# A helical minibinder against a secreted Paracoccaceae protein

A tyrosine on one of the target's strands marks the middle of this binding site, with a phenylalanine-bearing loop to one side and a run of aspartates to the other. The target is a secreted protein from Paracoccaceae, possibly a single domain of it, and the binder has 79 residues. All structures and binding effects described here are computational predictions, not measurements.

Target: MRIAALIALVASPALGADDRPLSAEAFAALTTGRTITYSSGGIYYGTEQYLPGRRVIWTFGDYCQEGRWDARDDMICFTYEDDEAPSCWIFRRRADGLAAWDDDDPEGEPLVSTYQSRAPMACGPEVGV

Starting binder: DPLLSYIQQIMIRIAKIRHKKRKFRKAAKKLEENGGGNGEEVEEIIKKMKKILKQIRELLIELKKLIEMYMEEIEKQKQ

The two are predicted to dock like this:
Amino acid sequence: MRIAALIALVASPALGADDRPLSAEAFAALTTGRTITYSSGGIYYGTEQYLPGRRVIWTFGDYCQEGRWDARDDMICFTYEDDEAPSCWIFRRRADGLAAWDDDDPEGEPLVSTYQSRAPMACGPEVGV
Amino acid sequence: DPLLSYIQQIMIRIAKIRHKKRKFRKAAKKLEENGGGNGEEVEEIIKKMKKILKQIRELLIELKKLIEMYMEEIEKQKQ
Repeated sequence: MRIAALIALVASPALGADDRPLSAEAFAALTTGRTITYSSGGIYYGTEQYLPGRRVIWTFGDYCQEGRWDARDDMICFTYEDDEAPSCWIFRRRADGLAAWDDDDPEGEPLVSTYQSRAPMACGPEVGV
Repeated sequence: DPLLSYIQQIMIRIAKIRHKKRKFRKAAKKLEENGGGNGEEVEEIIKKMKKILKQIRELLIELKKLIEMYMEEIEKQKQ
């Protein structure tokens, strides 16, 4: 009357990350109305404010650059008035934010969001003027 | 707080350098793709790469000065 059945669980779930690039609609839903700070390798990279109409304002922490984004294939591409060419990124959702890979380095170190708020970005000249 | 101000200015230059490095890498990939191609296009890519390197050099000079000012402020506050 003894059945020592060692039943190994044969189904190990892969860690349940949805690794699909964000669509334009999903990206807009996650970003519009927010100001999002990005880092790479734990080091600050920049801050982007997302406005209605796919408008953006970017800063490295000093002055602001205005731009727009659109979706191209599985990428989100940004064009700023200070830059001559678009910057395209593959965005994916993570449990606590967003991650973005350079379009020509999809296996490299991503940008990851480290902070976000609904406060507009402070854009201005140097302190004291 | 002068130490926080120096750290913020240092972080800005590091971020800009990383951004310029990314742009240099993209230009280098374009040059590799044009390895036997249009000479005028190759010259334009090389010109862009030289401009990026000059900008990185300027940022590194600024970064070095900021690090020196930060270290001097630390030493001053030990007094």

The binder lays its first helix across the site. Its M11 and A15 rest on target Y44, with A15 also reaching the central tyrosine, Y45. Binder I12 and K16 meet the target's F60–D62 loop, R18 hydrogen-bonds to S40 and the I43 backbone, and H19 hydrogen-bonds to Y45. Farther along, binder K23 pairs with target D83, while R22, R25, K26 and K29 face the acidic D102–D105 stretch.

Replacements are always in the binder. Each mutant is built from and compared with the working design, the best so far, which is initially the starting binder.

## The contact face of the first helix

Per the model, I12H/R18L/R25L moves binding sharply downward. The mutant has no reliable placement on the target, so its new contacts cannot be read. The replacements remove the side chains that touch target F60, hydrogen-bond to S40 and form salt bridges with D102 and D104, and their effects cannot be separated.

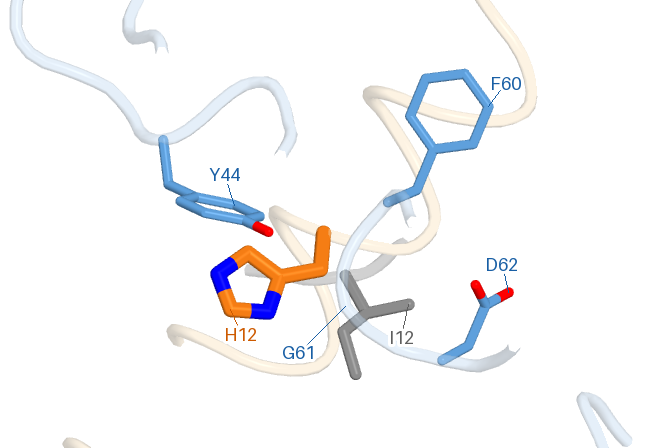
Binder I12H beside target Y44, F60, G61 and D62, with the old side chain gray, the new one orange and target residues blue. The close-ups each come from a single predicted structure, whose polar contacts are dashed; the discussion ignores those that don't recur across predictions.

If I12L/R18Y/R22M is made, the binder is predicted to bind much worse. Its position is again uncertain. Binder R22 normally lies against target W89 while pairing with D102. Methionine could supply the nonpolar contact but has no charge for the aspartate, which may be part of the cost.

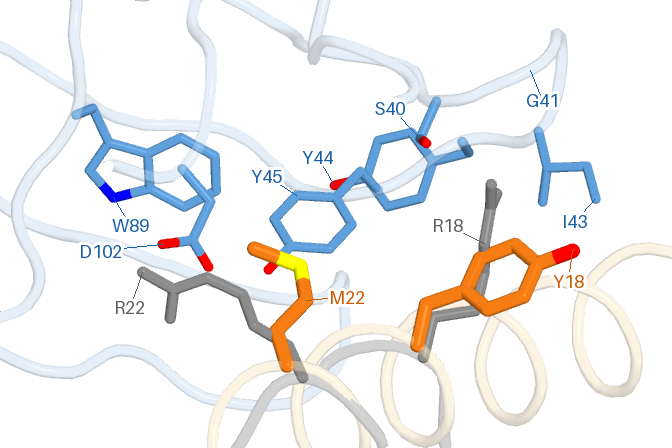
Binder R22M and R18Y with target S40, I43, Y45, W89 and D102.

Once R25K/K26Q/K29A is introduced, the design becomes a far weaker predicted binder. No dependable complex emerges. All the replaced residues contact target D104 in the working design. Position 25 stays positive, but neutralizing 26 and 29 plausibly reduces attraction to the acidic loop.

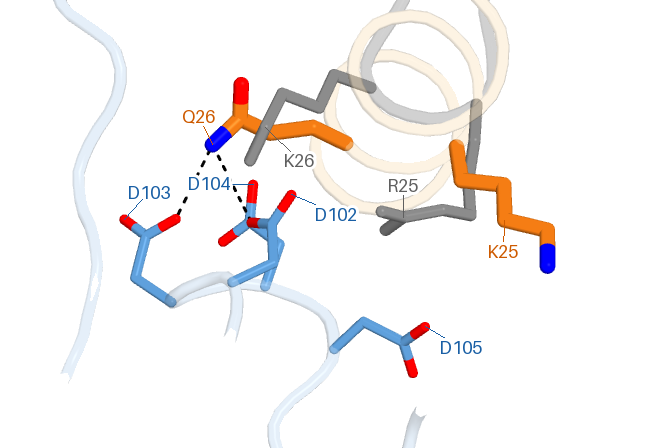
Binder K26Q and R25K beside target D102–D105.

Consider K16E/R22A/K29R, which greatly worsens predicted binding. The model cannot settle on a bound arrangement. Glutamate puts a negative charge where binder K16 pairs with target D62, and alanine is too short to reproduce the contacts of R22 with W89 and D102. Either could outweigh anything arginine offers at 29.

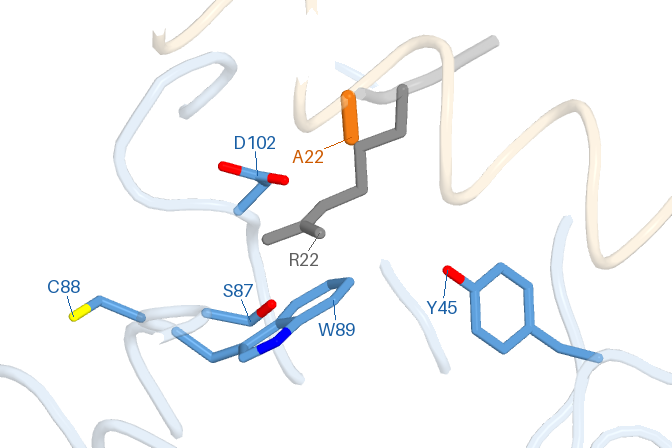
Binder R22A with target Y45, S87, W89 and D102.

Benchmarked against the working design, R18Q/R22I/R25D ranks far lower for predicted binding. Its docking is unresolved. The arginines that pair with target D102 are gone, and the aspartate at binder position 25 would likely be repelled by the same loop.

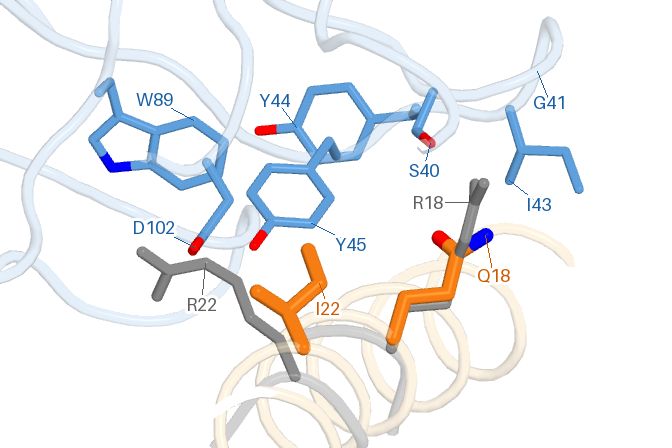
Binder R18Q and R22I with target S40, I43, Y45, W89 and D102.

## The strand around Y45 and its flanking loops

With I12L/R18W/R25H, modelled binding falls steeply. Here the contacts can be read. Binder L12 touches target G61 and D62 but loses F60. W18 lies against S40 and Y45 without the arginine's hydrogen bonds, and H25 holds no lasting contact. Binder K29 gains a salt bridge to D104, although K26 no longer nestles against that residue. Histidine, short and mostly neutral, appears a poor substitute for R25, but the other replacements may contribute.

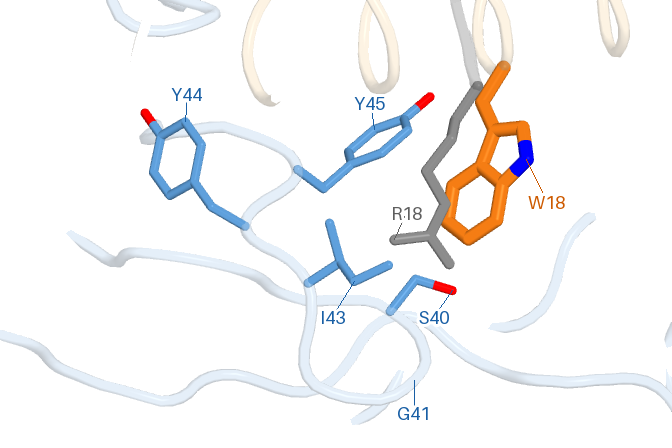
Binder R18W with target S40, I43, Y44 and Y45.

A binder carrying R18E/R22K/K26P is expected to bind much worse. It finds no trustworthy orientation. Proline removes the salt bridges from binder K26 to target D102, D103 and D104 and tends to disrupt a helix, while glutamate adds negative charge facing an acidic target. This mutant therefore says little about lysine at 22.

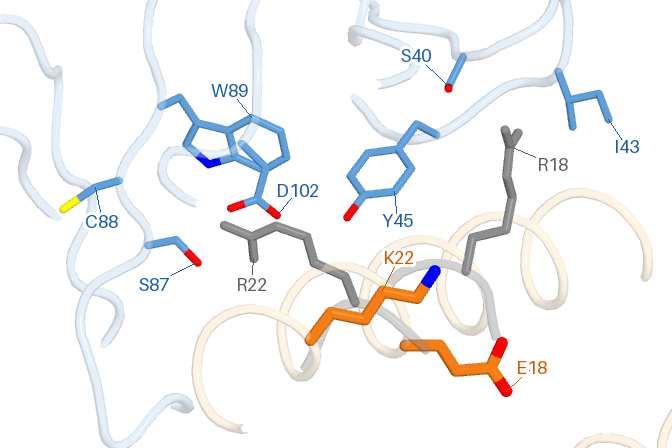
Binder R22K and R18E, laid onto the earlier design's pose, with target S40, Y45, W89 and D102.

R22M/R25L/K26M makes the design a much weaker binder in the prediction. The bound geometry is undetermined. These side chains all suit a helix, but none can form a salt bridge with target D102–D104, suggesting that nonpolar bulk cannot stand in for charge here.

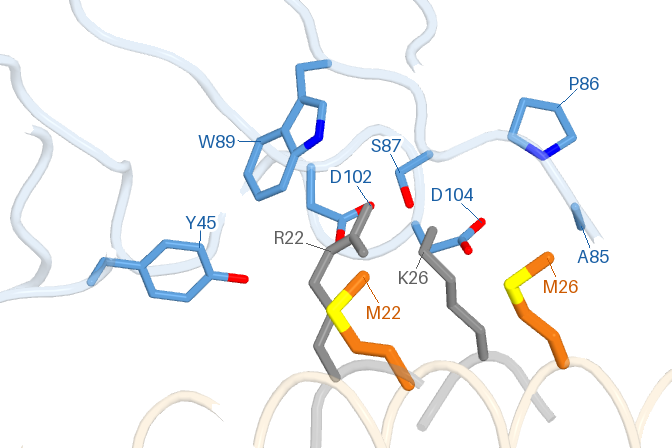
Binder R22M and K26M with target Y45, W89, D102 and D104.

Next is I12V/K23Y/K26L, which strongly reduces computed binding. Binder V12 keeps target F60 and G61 but loses D62. Y23 trades a salt bridge with D83 for hydrogen bonds and close contact with D83 and A85. L26 still touches D104 but gives up the lysine's salt bridges. Although binder R22 picks up D103, the loss of charge at 23 and 26 is a plausible explanation.

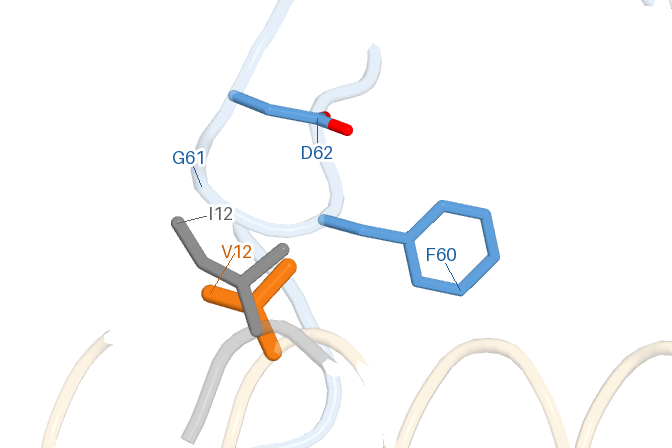
Binder I12V beside target F60, G61 and D62.

Against the working design, I12M/A15M/K16V places far lower in predicted binding. The model leaves its placement in doubt. Binder A15 sits close against target Y44 and Y45, where methionine may not fit, and valine cannot keep the salt bridge from K16 to D62.

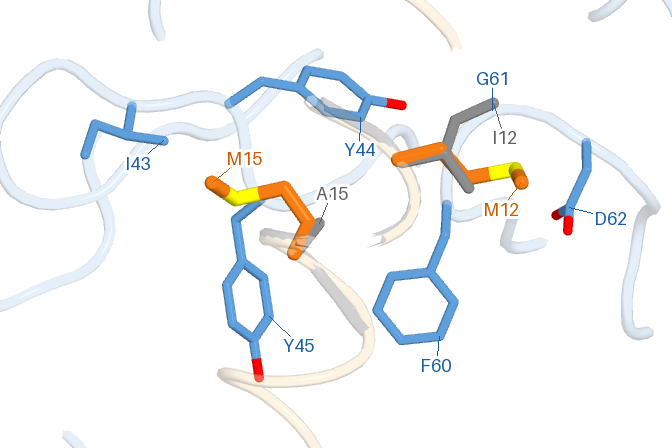
Binder I12M and A15M, laid onto the earlier design's pose, with target Y44, Y45, F60 and D62.

According to the model, I12S/R18M/E32A moves binding upward. Binder S12 hydrogen-bonds to the backbone of target F60 and touches G61, and A15 now reaches F60. M18 gives up the arginine's hydrogen bonds and lies against I43 and Y45, a surface suited to a flexible, nonpolar chain. Position 32 has no persistent target contact before or after, and binder K23 loses its salt bridge to D83.

A small polar residue at 12 may let the helix settle closer to F60, though no replacement is tested alone. The hydrogen bonds of R18 are evidently dispensable in this combination. This mutant becomes the working design.

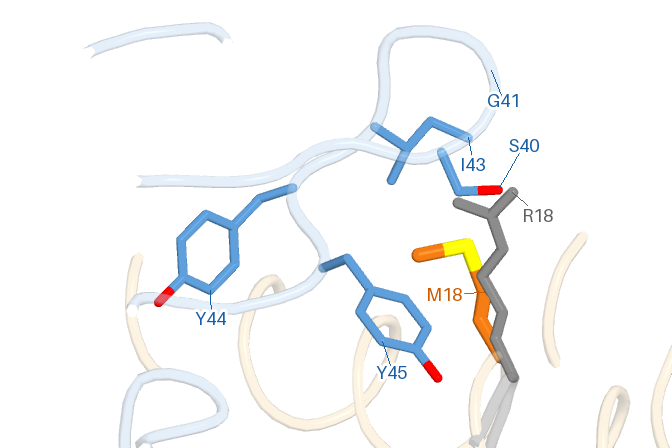
Binder R18M with target S40, I43, Y44 and Y45.

## The basic residues and their aspartate partners

If R22K/R25D/K29R is made, the binder is predicted to bind worse. Binder K22 keeps contact with target Y45 and hydrogen-bonds to the E109 backbone, but loses W89 and D102. D25 makes no stable contact, and R29 exchanges a backbone hydrogen bond with D104 for a salt bridge with D105. Charge alone seems insufficient at 22, where arginine's flat, longer end may serve the tryptophan and aspartate together. The charge reversal at 25 could also account for the decline.

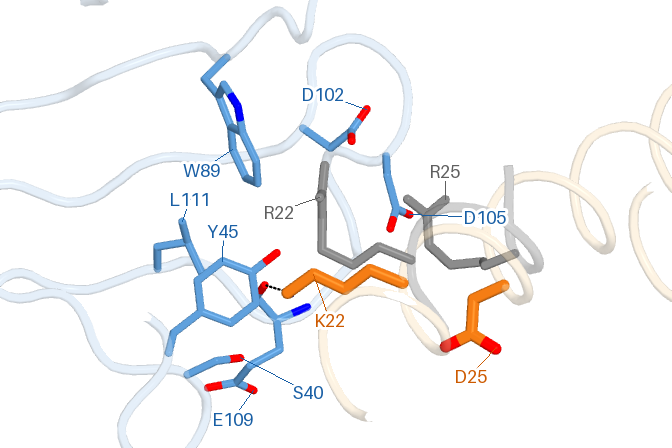
Binder R22K and R25D with target Y45, W89, D102, D105 and E109.

Once K16R/R25H/K29L is introduced, the design is expected to be a far weaker binder. No credible docking results. Arginine preserves the charge opposite target D62, whereas H25 and L29 strip charge from the face that meets D102 and D104. That loss is a likely contributor, though a poor fit of R16 cannot be excluded.

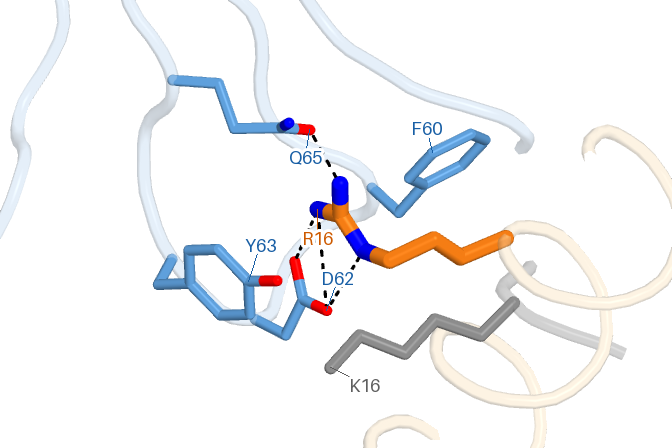
Binder K16R with target F60, D62, Y63 and Q65.

Consider I14Y/R22Q/R25Y, which substantially worsens modelled binding. Binder Y14 makes fuller contact with target I43, and K51 in the second helix gains a salt bridge to E84. However, Q22 only grazes D102 and D105, losing Y45 and W89, and Y25 leans on D105 with no salt bridge. The added contacts apparently cannot make up for the arginines.

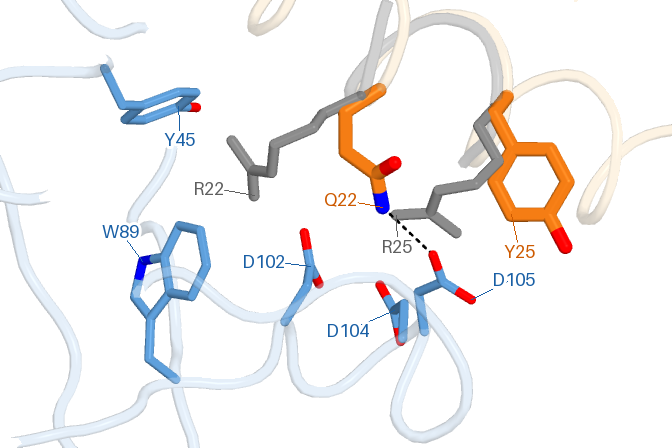
Binder R22Q and R25Y with target Y45, W89, D102, D104 and D105.

## The Y45 contact and the second helix

Compared with the working design, I14T/H19D/E40K ranks higher for predicted binding. Binder D19, like the histidine before it, hydrogen-bonds to target Y45 and sits against Y45 and F60. T14 only brushes I43, as isoleucine does, and position 40 stays out of regular contact. These contacts do not explain the gain. A carboxylate may accept the tyrosine's hydrogen bond better, or E40K may improve long-range attraction to the acidic target. The mutant is carried forward as the working design.

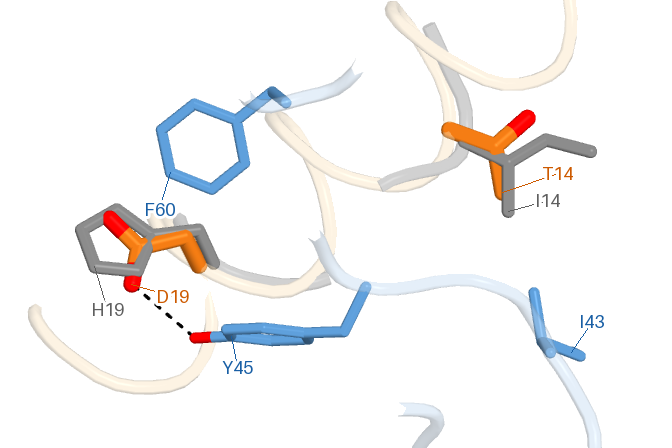
Binder H19D and I14T with target I43, Y45 and F60.

With E41K/K50E/Q55E, computed binding moves neither appreciably up nor down. All three positions lie in the binder's second helix and have no sustained target contact in either form, which fits the small effect. The replacements are not kept.

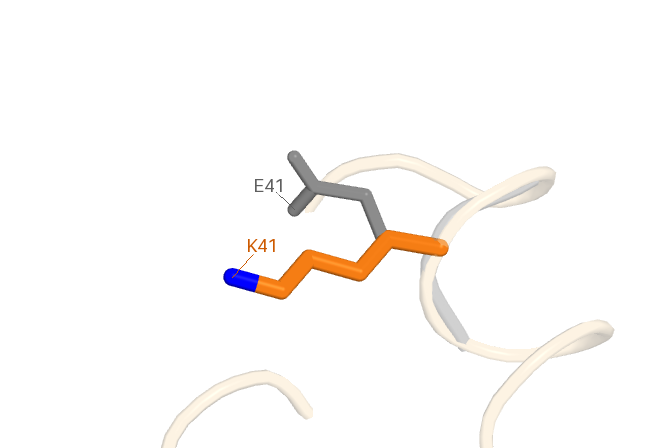
Binder E41K, with no target residue near enough to be drawn.

If M18Y/D19E/R25Q is made, the model expects much worse binding. Binder Y18 touches target Y45 but loses I43, while E19 retains the aspartate's contacts. Q25 makes no lasting contact, whereas R25 in the working design pairs with D102, D104 and D105. Losing those salt bridges is the most evident explanation, with the lost I43 contact a possible addition.

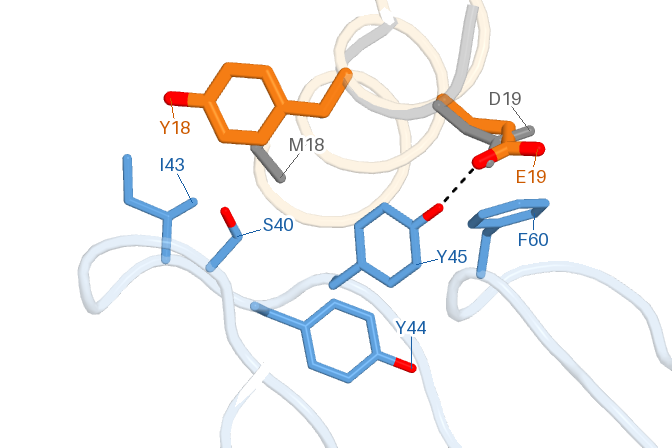
Binder D19E and M18Y with target S40, I43, Y44, Y45 and F60.

## The whole interface

The best design carries I12S/I14T/R18M/H19D/E32A/E40K. It ranks far above the starting binder for predicted binding, and its interface is modelled with confidence.

Final binder: DPLLSYIQQIMSRTAKIMDKKRKFRKAAKKLAENGGGNGKEVEEIIKKMKKILKQIRELLIELKKLIEMYMEEIEKQKQ

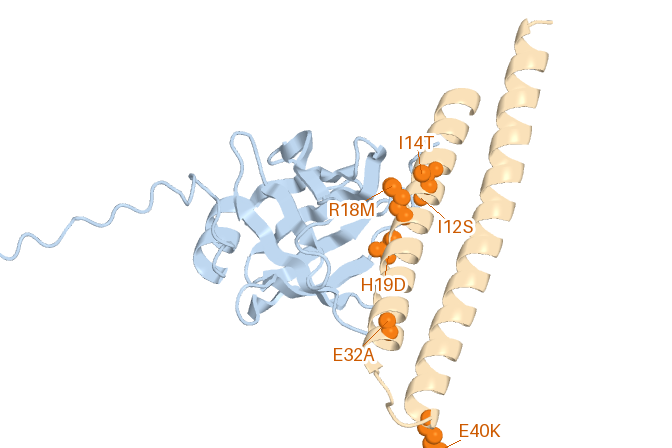
The final complex, with the target pale blue, the binder pale orange and side chains that differ from the start as orange spheres.

The predictions favor a helix that is positively charged opposite target D102–D105. Binder R22 joins Y45 and W89 to D102, R25 and K26 form salt bridges along the loop, and K29 hydrogen-bonds to the D104 backbone. Every mutant that replaces one of these ranks lower, although each carries other changes too. In the final model, binder K16, K23 and K51 also pair with target D62, D83 and E84, respectively.

Over the target's strands, the predictions favor nonpolar side chains: M11 on Y44, a small A15 against Y44, Y45 and F60, and a flexible M18 on I43 and Y45. They also favor short hydrogen-bonding residues, with S12 at the F60 backbone and D62, and D19 at Y45. These preferences come from combined replacements, so individual contributions remain uncertain.

The changes to avoid, on this evidence, are neutral or acidic residues at 22, 25 and 26, and probably even lysine in place of either arginine. Extra bulk at 15, aromatic rings at 18 and loss of lysine at 16 appear only in mutants predicted to bind much worse.